The starting design is a helical minibinder of 86 residues, set against a bacterial four-helix bundle protein.

Target: MLKNYRELKVWQKSYKLCLDIYHATEGFPKEERYGLSQQIRRAAVSVPSNIAEGYGRRTTQQYIHALYLAYGSLCELETQLMLCHDLKYLESIKHKNLHMSLKETERMLKAPIKSLEALEKSRSS

Starting design: MSEEDIEIFMEAMRQFLIVFERESPEDIVFLVKQAIGYFDDVDVEKVEEAIRKVIKEAEESTGDKEKAQKQLEVFLKGLREWEAEQ

A model of the two together, with the target as the first chain:
């Protein structure tokens, strides 16, 4: 096993994405401080947090569950980024860069999740 | 196989190291074969190189040569079985 979860690329990318989201939302209207700004930051924090939690779990099933939670948070974040862009809180170039970072993280989660799901299914039969 | 595909494959291998001690060697072989099959136009030489890189990273991280050699053997068995089935 790697020395700790910070050596995982998917964690590193999700952590950077989280920092980028905090920076991108700094200029949002004050009215959104406890609205969309808070919601999107919470979703962004959840991604690396769930990956780290899964690393600390003892069973493969608990690990898969944590990866699913991280993936679900990415879907929530993607939806919220689309809202930020459509509401004109984000420039098109910033939205594009955040979206690309998000999709890169998503691809790194999907491949291992798919293999782990296949293993679980093979056991149920 | 693109550079991005190799990076995604390597990350999947890193995550299988997390479950390595929790699963039988046969189940780890299964996981590796599923991950290889996820990609189109698999380049066997590049996949083997990717496996060796991930195991080298793990060896450097833990300092455990014996564990790394066992991990390499199981992951490479997954590649060879996948290859034989094509």
């Amino acid at each position: 096993m790697l020395k700790n979860y910070r050596e995982l690329k998917v964690w590193q990318k999700s952590y950077k994405l989280c920092l980028d989201i905090y920076h991108a939302t700094e200029g949002f209207p004050k009215e959104e401080r406890y609205g969309l700004s808070q919601q999107i930051r919470r979703a962004a924090v959840s991604v690396p947090s769930n990956i780290a939690e899964g690393y600390g779990r003892r069973t493969t099933q608990q690990y898969i569950h944590a990866l699913y939670l991280a993936y679900g948070s990415l879907c929530e974040l993607e939806t919220q980024l689309m809202l930020c862009h459509d509401l004109k809180y984000l420039e098109s170039i910033k939205h594009k860069n955040l979206h690309m970072s998000l999709k890169e993280t998503e691809r790194m989660l999907k491949a291992p999740i798919k293999s782990l799901e296949a293993l679980e299914k093979s056991r149920s039969s | 196989m693109s550079e991005e595909d190799i990076e995604i494959f390597m990350e999947a291998m890193r995550q299988f190291l997390i479950v390595f001690e929790r699963e039988s060697p046969e189940d780890i072989v299964f996981l590796v074969k599923q991950a290889i099959g996820y990609f189109d136009d698999v380049d066997v030489e590049k996949v083997e190189e990717a496996i060796r890189k991930v195991i080298k990273e793990a060896e450097e991280s833990t300092g455990d040569k014996e564990k790394a050699q066992k991990q390499l053997e199981v992951f490479l068995k997954g590649l060879r079985e996948w290859e034989a089935e094509q």

The binder's first helix lies across the target from Arg107 and Pro112 to Tyr63 and the loop at Arg57 to Thr59. Its second helix follows the target from Ala111 to Arg123, and its third reaches the N-terminal region. All structures and binding changes here are computational predictions, not measurements. Each step modifies the baseline, the best design so far.

## Step 1: Around the first turn

R22K/E23K/Q34N/A58Q sharply weakens predicted affinity. Binder Arg22 hydrogen-bonds to the target backbone from Arg57 to Thr59, whereas lysine reaches only Arg58. Binder Lys23 gives up glutamate's hydrogen bond to target Thr60 and salt bridge to Arg123, pairing with Glu120 instead. New hydrogen bonds from binder Asn34 and Gln58 apparently cannot compensate.

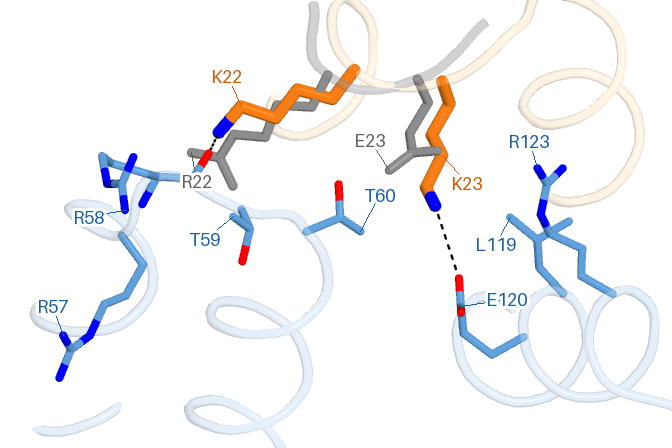
R22K/E23K near target Arg58, Thr60, Glu120 and Arg123, with old side chains gray, new ones orange and target residues blue. Throughout, dashed lines are the polar contacts of just the one model drawn; only those that persist from model to model count as bonds in the text.

## Step 2: Positions 11 and 34

All told, the E11V/Q34T variant is predicted to bind much more weakly. Binder Glu11 hydrogen-bonds to the backbone of target Lys9 and Val10. Valine still touches target Val10 and Met108, but its side chain cannot accept hydrogen bonds, a plausible cost. Binder Thr34 bonds to target Ser115 while losing Ala118.

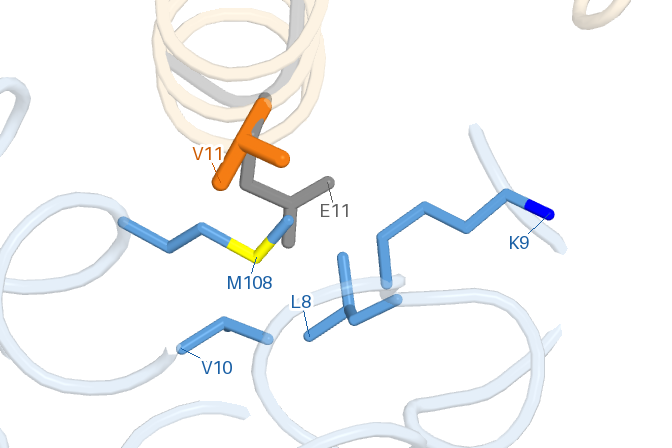
E11V beside target Lys9, Val10 and Met108.

## Step 3: Rearranging charges

Predicted affinity after E4D/R22E/E23Y/L31I is greatly reduced. The shorter binder Asp4 loses the salt bridge to target Arg107. Binder Glu22 drops arginine's bonds to the target loop for one to the Thr60 backbone, and Tyr23 forfeits the pairing with target Arg123. Binder Ile31 keeps leucine's partners, so the polar losses are likelier causes.

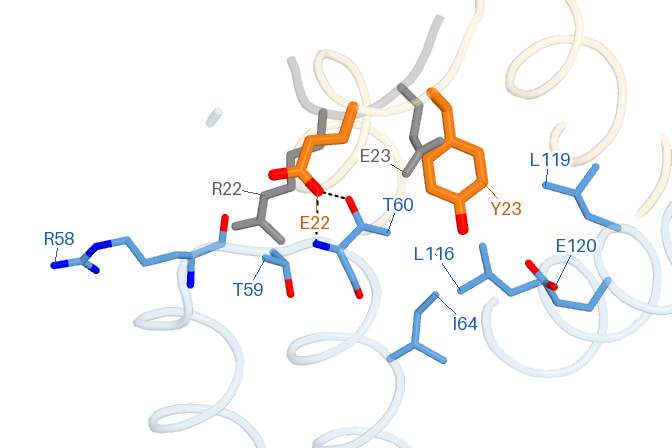
R22E/E23Y near target Arg58, Thr59, Thr60 and Leu119.

## Step 4: Positions 15 and 67

Q15M/K67L improves predicted affinity. Binder Gln15 hydrogen-bonds to target Tyr63 and touches Pro112. Methionine gives up that bond but keeps both neighbors and adds target Val10 and Leu67, suggesting that this largely nonpolar pocket suits a long, flexible hydrophobic side chain. The binder's own Leu67, like the lysine it replaces, only grazes target Met1. Both substitutions enter the baseline.

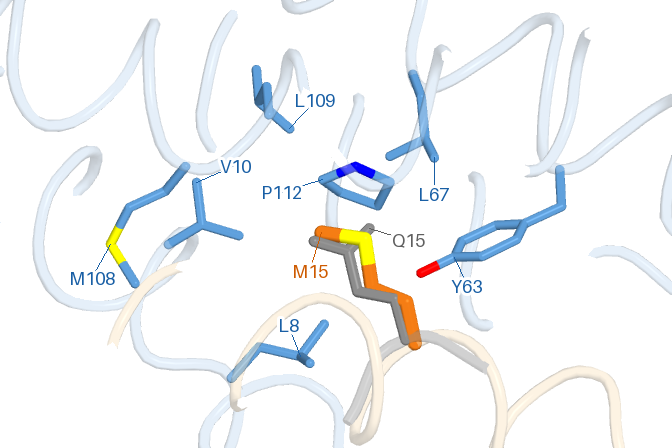
Q15M among target Val10, Tyr63, Leu67 and Pro112.

## Step 5: The middle of helix 1

The R14L/M15V/E23D/A58F variant is expected to bind far more weakly. Binder Val15 retains target Tyr63 and Pro112 but falls short of Val10 and Leu67, which fits a need for length here. Binder Leu14 exchanges target Lys9 for Leu8, Asp23 preserves glutamate's polar bonds, and Phe58 meets target Met1.

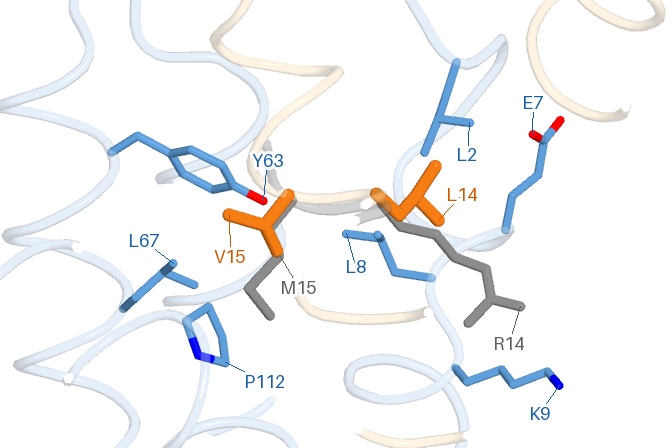
M15V/R14L near target Leu8, Lys9, Tyr63, Leu67 and Pro112.

## Step 6: Two tyrosines

Predicted affinity after I8Y/F30Y is essentially unchanged. Binder Tyr8 keeps isoleucine's contacts with target Arg107 and Met108 and adds a hydrogen bond to Glu104. However, binder Glu4 loses its salt bridge to Arg107, possibly cancelling the gain. Binder Tyr30 meets target Ala118 and Leu119 just as phenylalanine does. Neither substitution is kept.

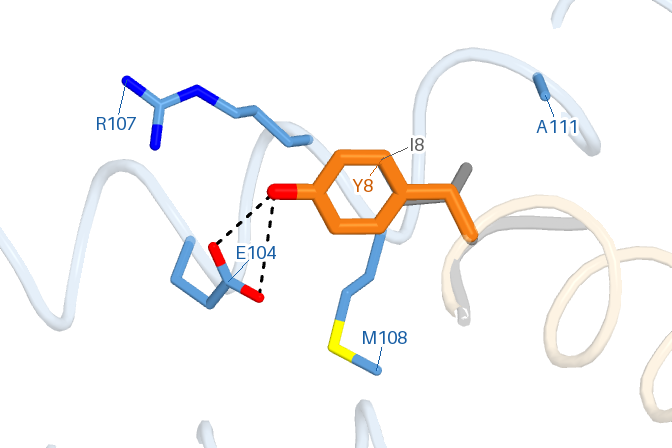
I8Y beside target Glu104, Arg107 and Met108.

## Step 7: Along helix 1 and into helix 4

I8E/R14K/F16L/Q71A raises predicted affinity. Binder Glu8 adds a salt bridge to target Arg107, a charge match isoleucine cannot offer. Binder Lys14 leaves arginine's partners, target Leu2 and Lys9, to touch Leu8 and hydrogen-bond to the Glu7 backbone.

Binder Leu16 keeps target Leu116 but not Ser115. The small binder Ala71 settles against target Met1, which also gains a backbone hydrogen bond with binder Leu17. The credit cannot be divided, and all four substitutions join the baseline.

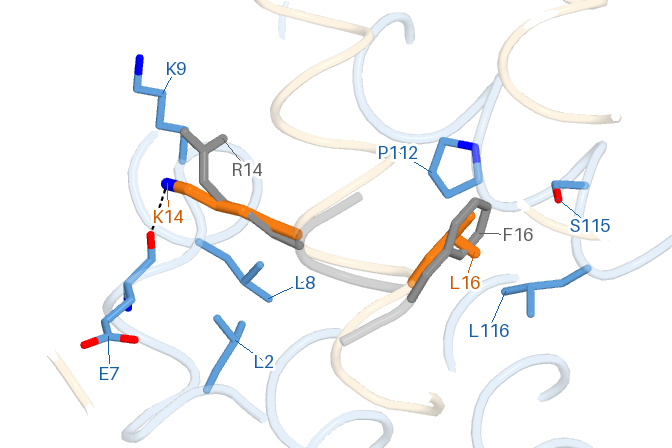
R14K/F16L near target Glu7, Leu8, Ser115 and Leu116.

## Step 8: Reshaping helix 1 and its turn

Overall, A12M/K14V/V19H/E23W is predicted to bind much more weakly. Binder Val14 cannot make lysine's bond to the target Glu7 backbone, and Trp23 loses the polar links to target Thr60 and Arg123. Binder Met12 shifts from target Pro112 to Ala111. Binder His19 hydrogen-bonds to target Tyr63 but leaves Thr60. The lost polar anchors may outweigh the new contacts.

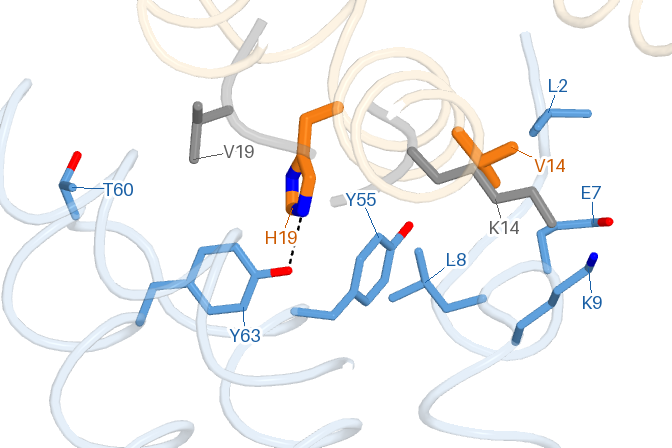
K14V/V19H near target Glu7, Leu8, Tyr55, Thr60 and Tyr63.

## Step 9: Proline at position 11

Predicted affinity after E7K/E11P/E21I/Y38H falls steeply. The binder shifts, and none of the new residues holds a lasting target contact. Proline removes binder Glu11's bonds to the target backbone and may distort the helix, while binder His38 loses tyrosine's seat on target Lys110, Ala111 and Lys114. Binder positions 7 and 21 have little contact to lose.

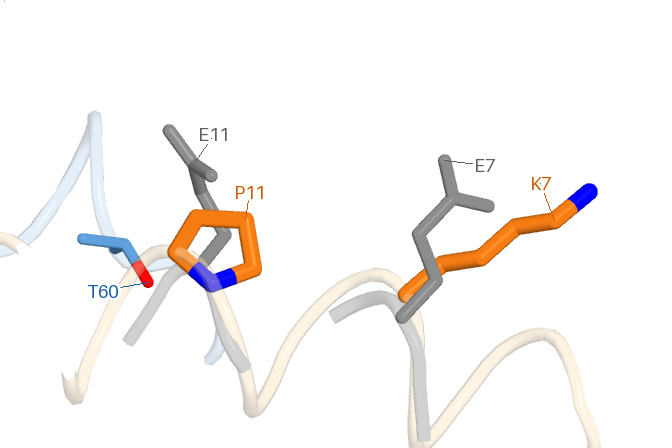
E11P/E7K with target Thr60, the old binder overlaid on the new pose.

## Step 10: Aromatics at 11 and 22

E7V/E11W/R22Y/L31S greatly weakens predicted affinity. The binder cannot be placed reliably, so any explanation rests on the old contacts. Aromatic rings replace binder Glu11 and Arg22, both of which grip target backbone, and serine removes binder Leu31's hydrophobic bulk against target Leu116 and Leu119.

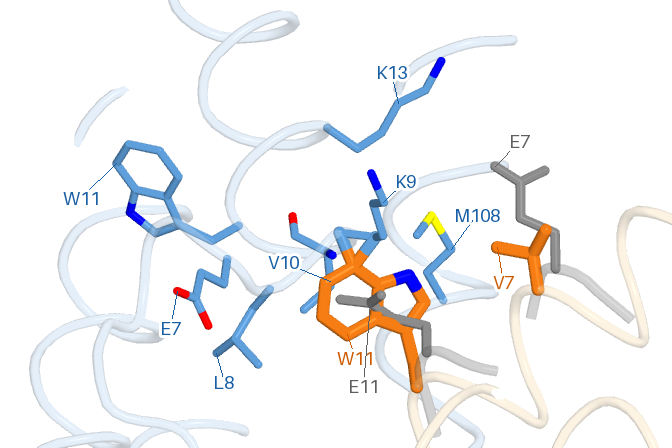
E11W/E7V near target Lys9, Val10 and Met108.

## Step 11: Shorter relatives

The E11D/I18V/E23D/S61N variant is expected to bind far more weakly. Binder Asp11, Asp23 and Asn61 all retain their predecessors' polar bonds. However, Asp11 loses close packing with target Val10, and binder Val18 no longer reaches target Leu2 and Leu8. Side-chain length may therefore matter even when the chemistry is conserved.

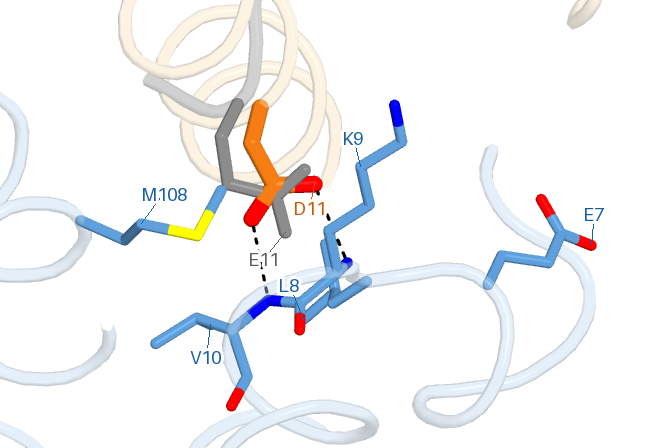
E11D beside target Leu8, Lys9, Val10 and Met108.

## Step 12: Changing side-chain shapes

Predicted affinity after E7G/A12I/I18L/A58R is greatly reduced. No dependable placement emerges, leaving the cause open. Isoleucine could crowd target Pro112 where binder Ala12 fits, and leucine may not match binder Ile18's fit among target Leu2, Leu8, Tyr55 and Tyr63. Glycine may also loosen the helix.

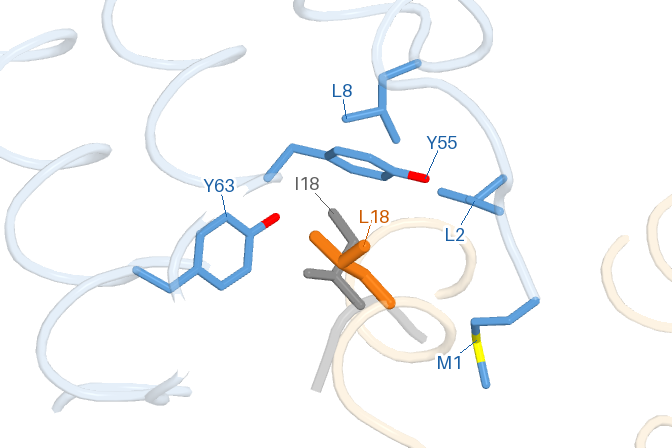
I18L among target Leu2, Leu8, Tyr55 and Tyr63.

## Step 13: Helix 2 and the following loop

L31V/F39M markedly lowers predicted affinity. Binder Val31 trades target Leu116 for Ala118 and loses leucine's backbone hydrogen bond to Ser115. Binder Met39 does not maintain phenylalanine's contact with target Ala111. Together they probably loosen the fit along this target helix.

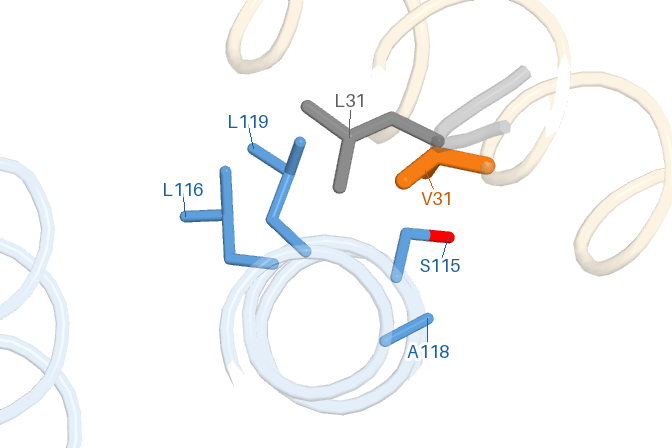
L31V beside target Ser115, Leu116, Ala118 and Leu119.

## Step 14: Four consecutive hydrophobic residues

All told, L16F/L17F/I18V/V19L is predicted to bind much more weakly. Binder Phe16 gains target Pro112 and Ser115, but Phe17 loses the backbone bond to target Met1. Binder Val18 retains only target Tyr55, and Leu19 loses target Thr60. This stretch seems to need particular shapes as well as hydrophobicity.

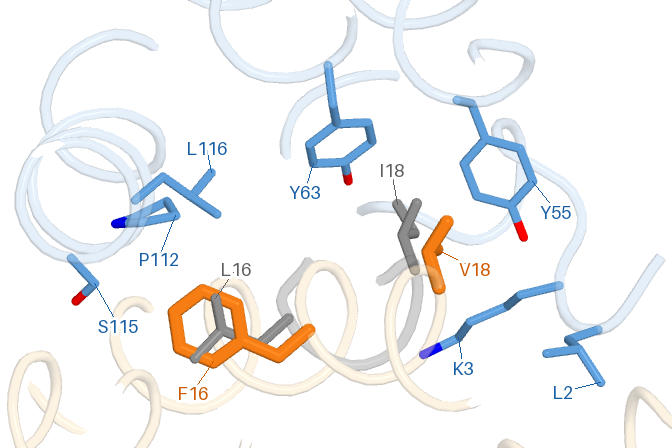
I18V/L16F near target Leu2, Tyr55, Tyr63, Pro112 and Leu116.

## Step 15: Tyrosines at 12 and 17

Predicted affinity after A12Y/L17Y drops sharply. Binder Tyr12 extends beyond target Pro112 to Ala111 and hydrogen-bonds to Ser115, while Tyr17 abandons target Met1 for Leu2. Meanwhile, binder Glu11 loses its hold on target Leu8 and Val10, suggesting that the added bulk displaces neighboring contacts.

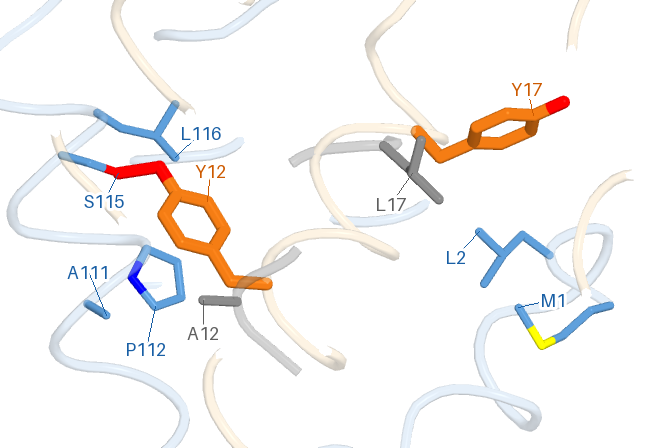
A12Y/L17Y near target Met1, Leu2, Pro112 and Ser115.

## Step 16: Exchanging polar and nonpolar residues

L16R/R22L/Q34E/A58G substantially weakens predicted affinity. Binder Leu22 still touches the target loop but cannot donate arginine's hydrogen bonds to Arg57 and Arg58. Binder Arg16 and Glu34 each bond to target Ser115, yet lose Leu116 and Ala118 respectively. Binder Glu11 also loses its bond to target Val10, so the cost is probably shared.

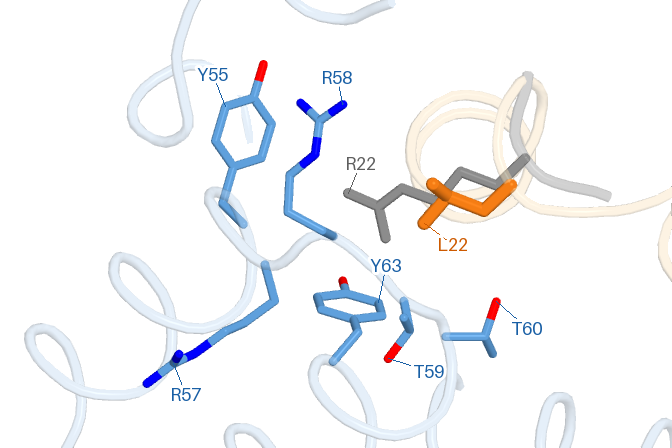
R22L beside target Arg57, Arg58 and Thr59.

## The resulting design

The best design comes from step 7 and carries I8E/R14K/Q15M/F16L/K67L/Q71A. It is predicted to bind far more strongly than the start, with a confidently modelled interface.

Final design: MSEEDIEEFMEAMKMLLIVFERESPEDIVFLVKQAIGYFDDVDVEKVEEAIRKVIKEAEESTGDKELAQKALEVFLKGLREWEAEQ

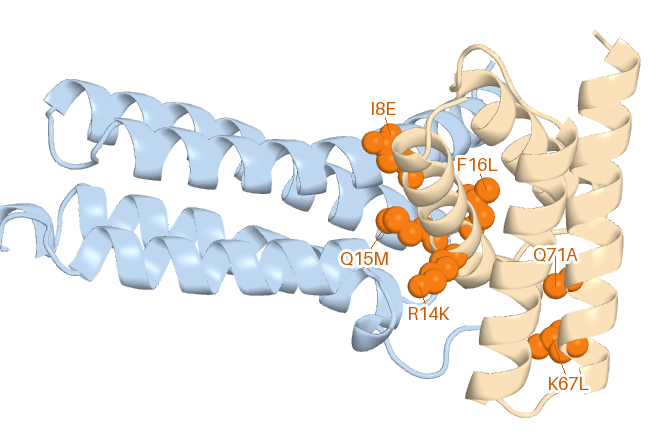
The final complex, with the target pale blue, the binder pale orange and side chains that differ from the start as orange spheres.

## What this target wants

Every step combines substitutions, so preferences at single positions remain inferences. The predictions favor a hydrophobic center on the binder: a long Met15 reaching target Val10, Leu67 and Pro112, Ile18 against target Leu8, Tyr55 and Tyr63, and compact Ala12 and Val19. Binder Leu16 and Leu31 cover target Leu116, while aromatic residues at 30, 38 and 39 line the same target helix. Binder Leu17 and Ala71 accommodate target Met1.

Around that center, the predictions favor long polar side chains. Binder Glu11, Lys14 and Arg22 bond to target backbone, while binder Glu8 pairs with target Arg107, and Glu23 and Asp27 with target Arg123.

They disfavor designs that replace binder Glu11, Arg22 or Glu23, even with a similar charge, shorten the side chains at 15, 18 or 31, or add bulk at 12, 17 or 19. Extra hydrogen bonds to target Ser115 appear to be a poor exchange for that existing fit.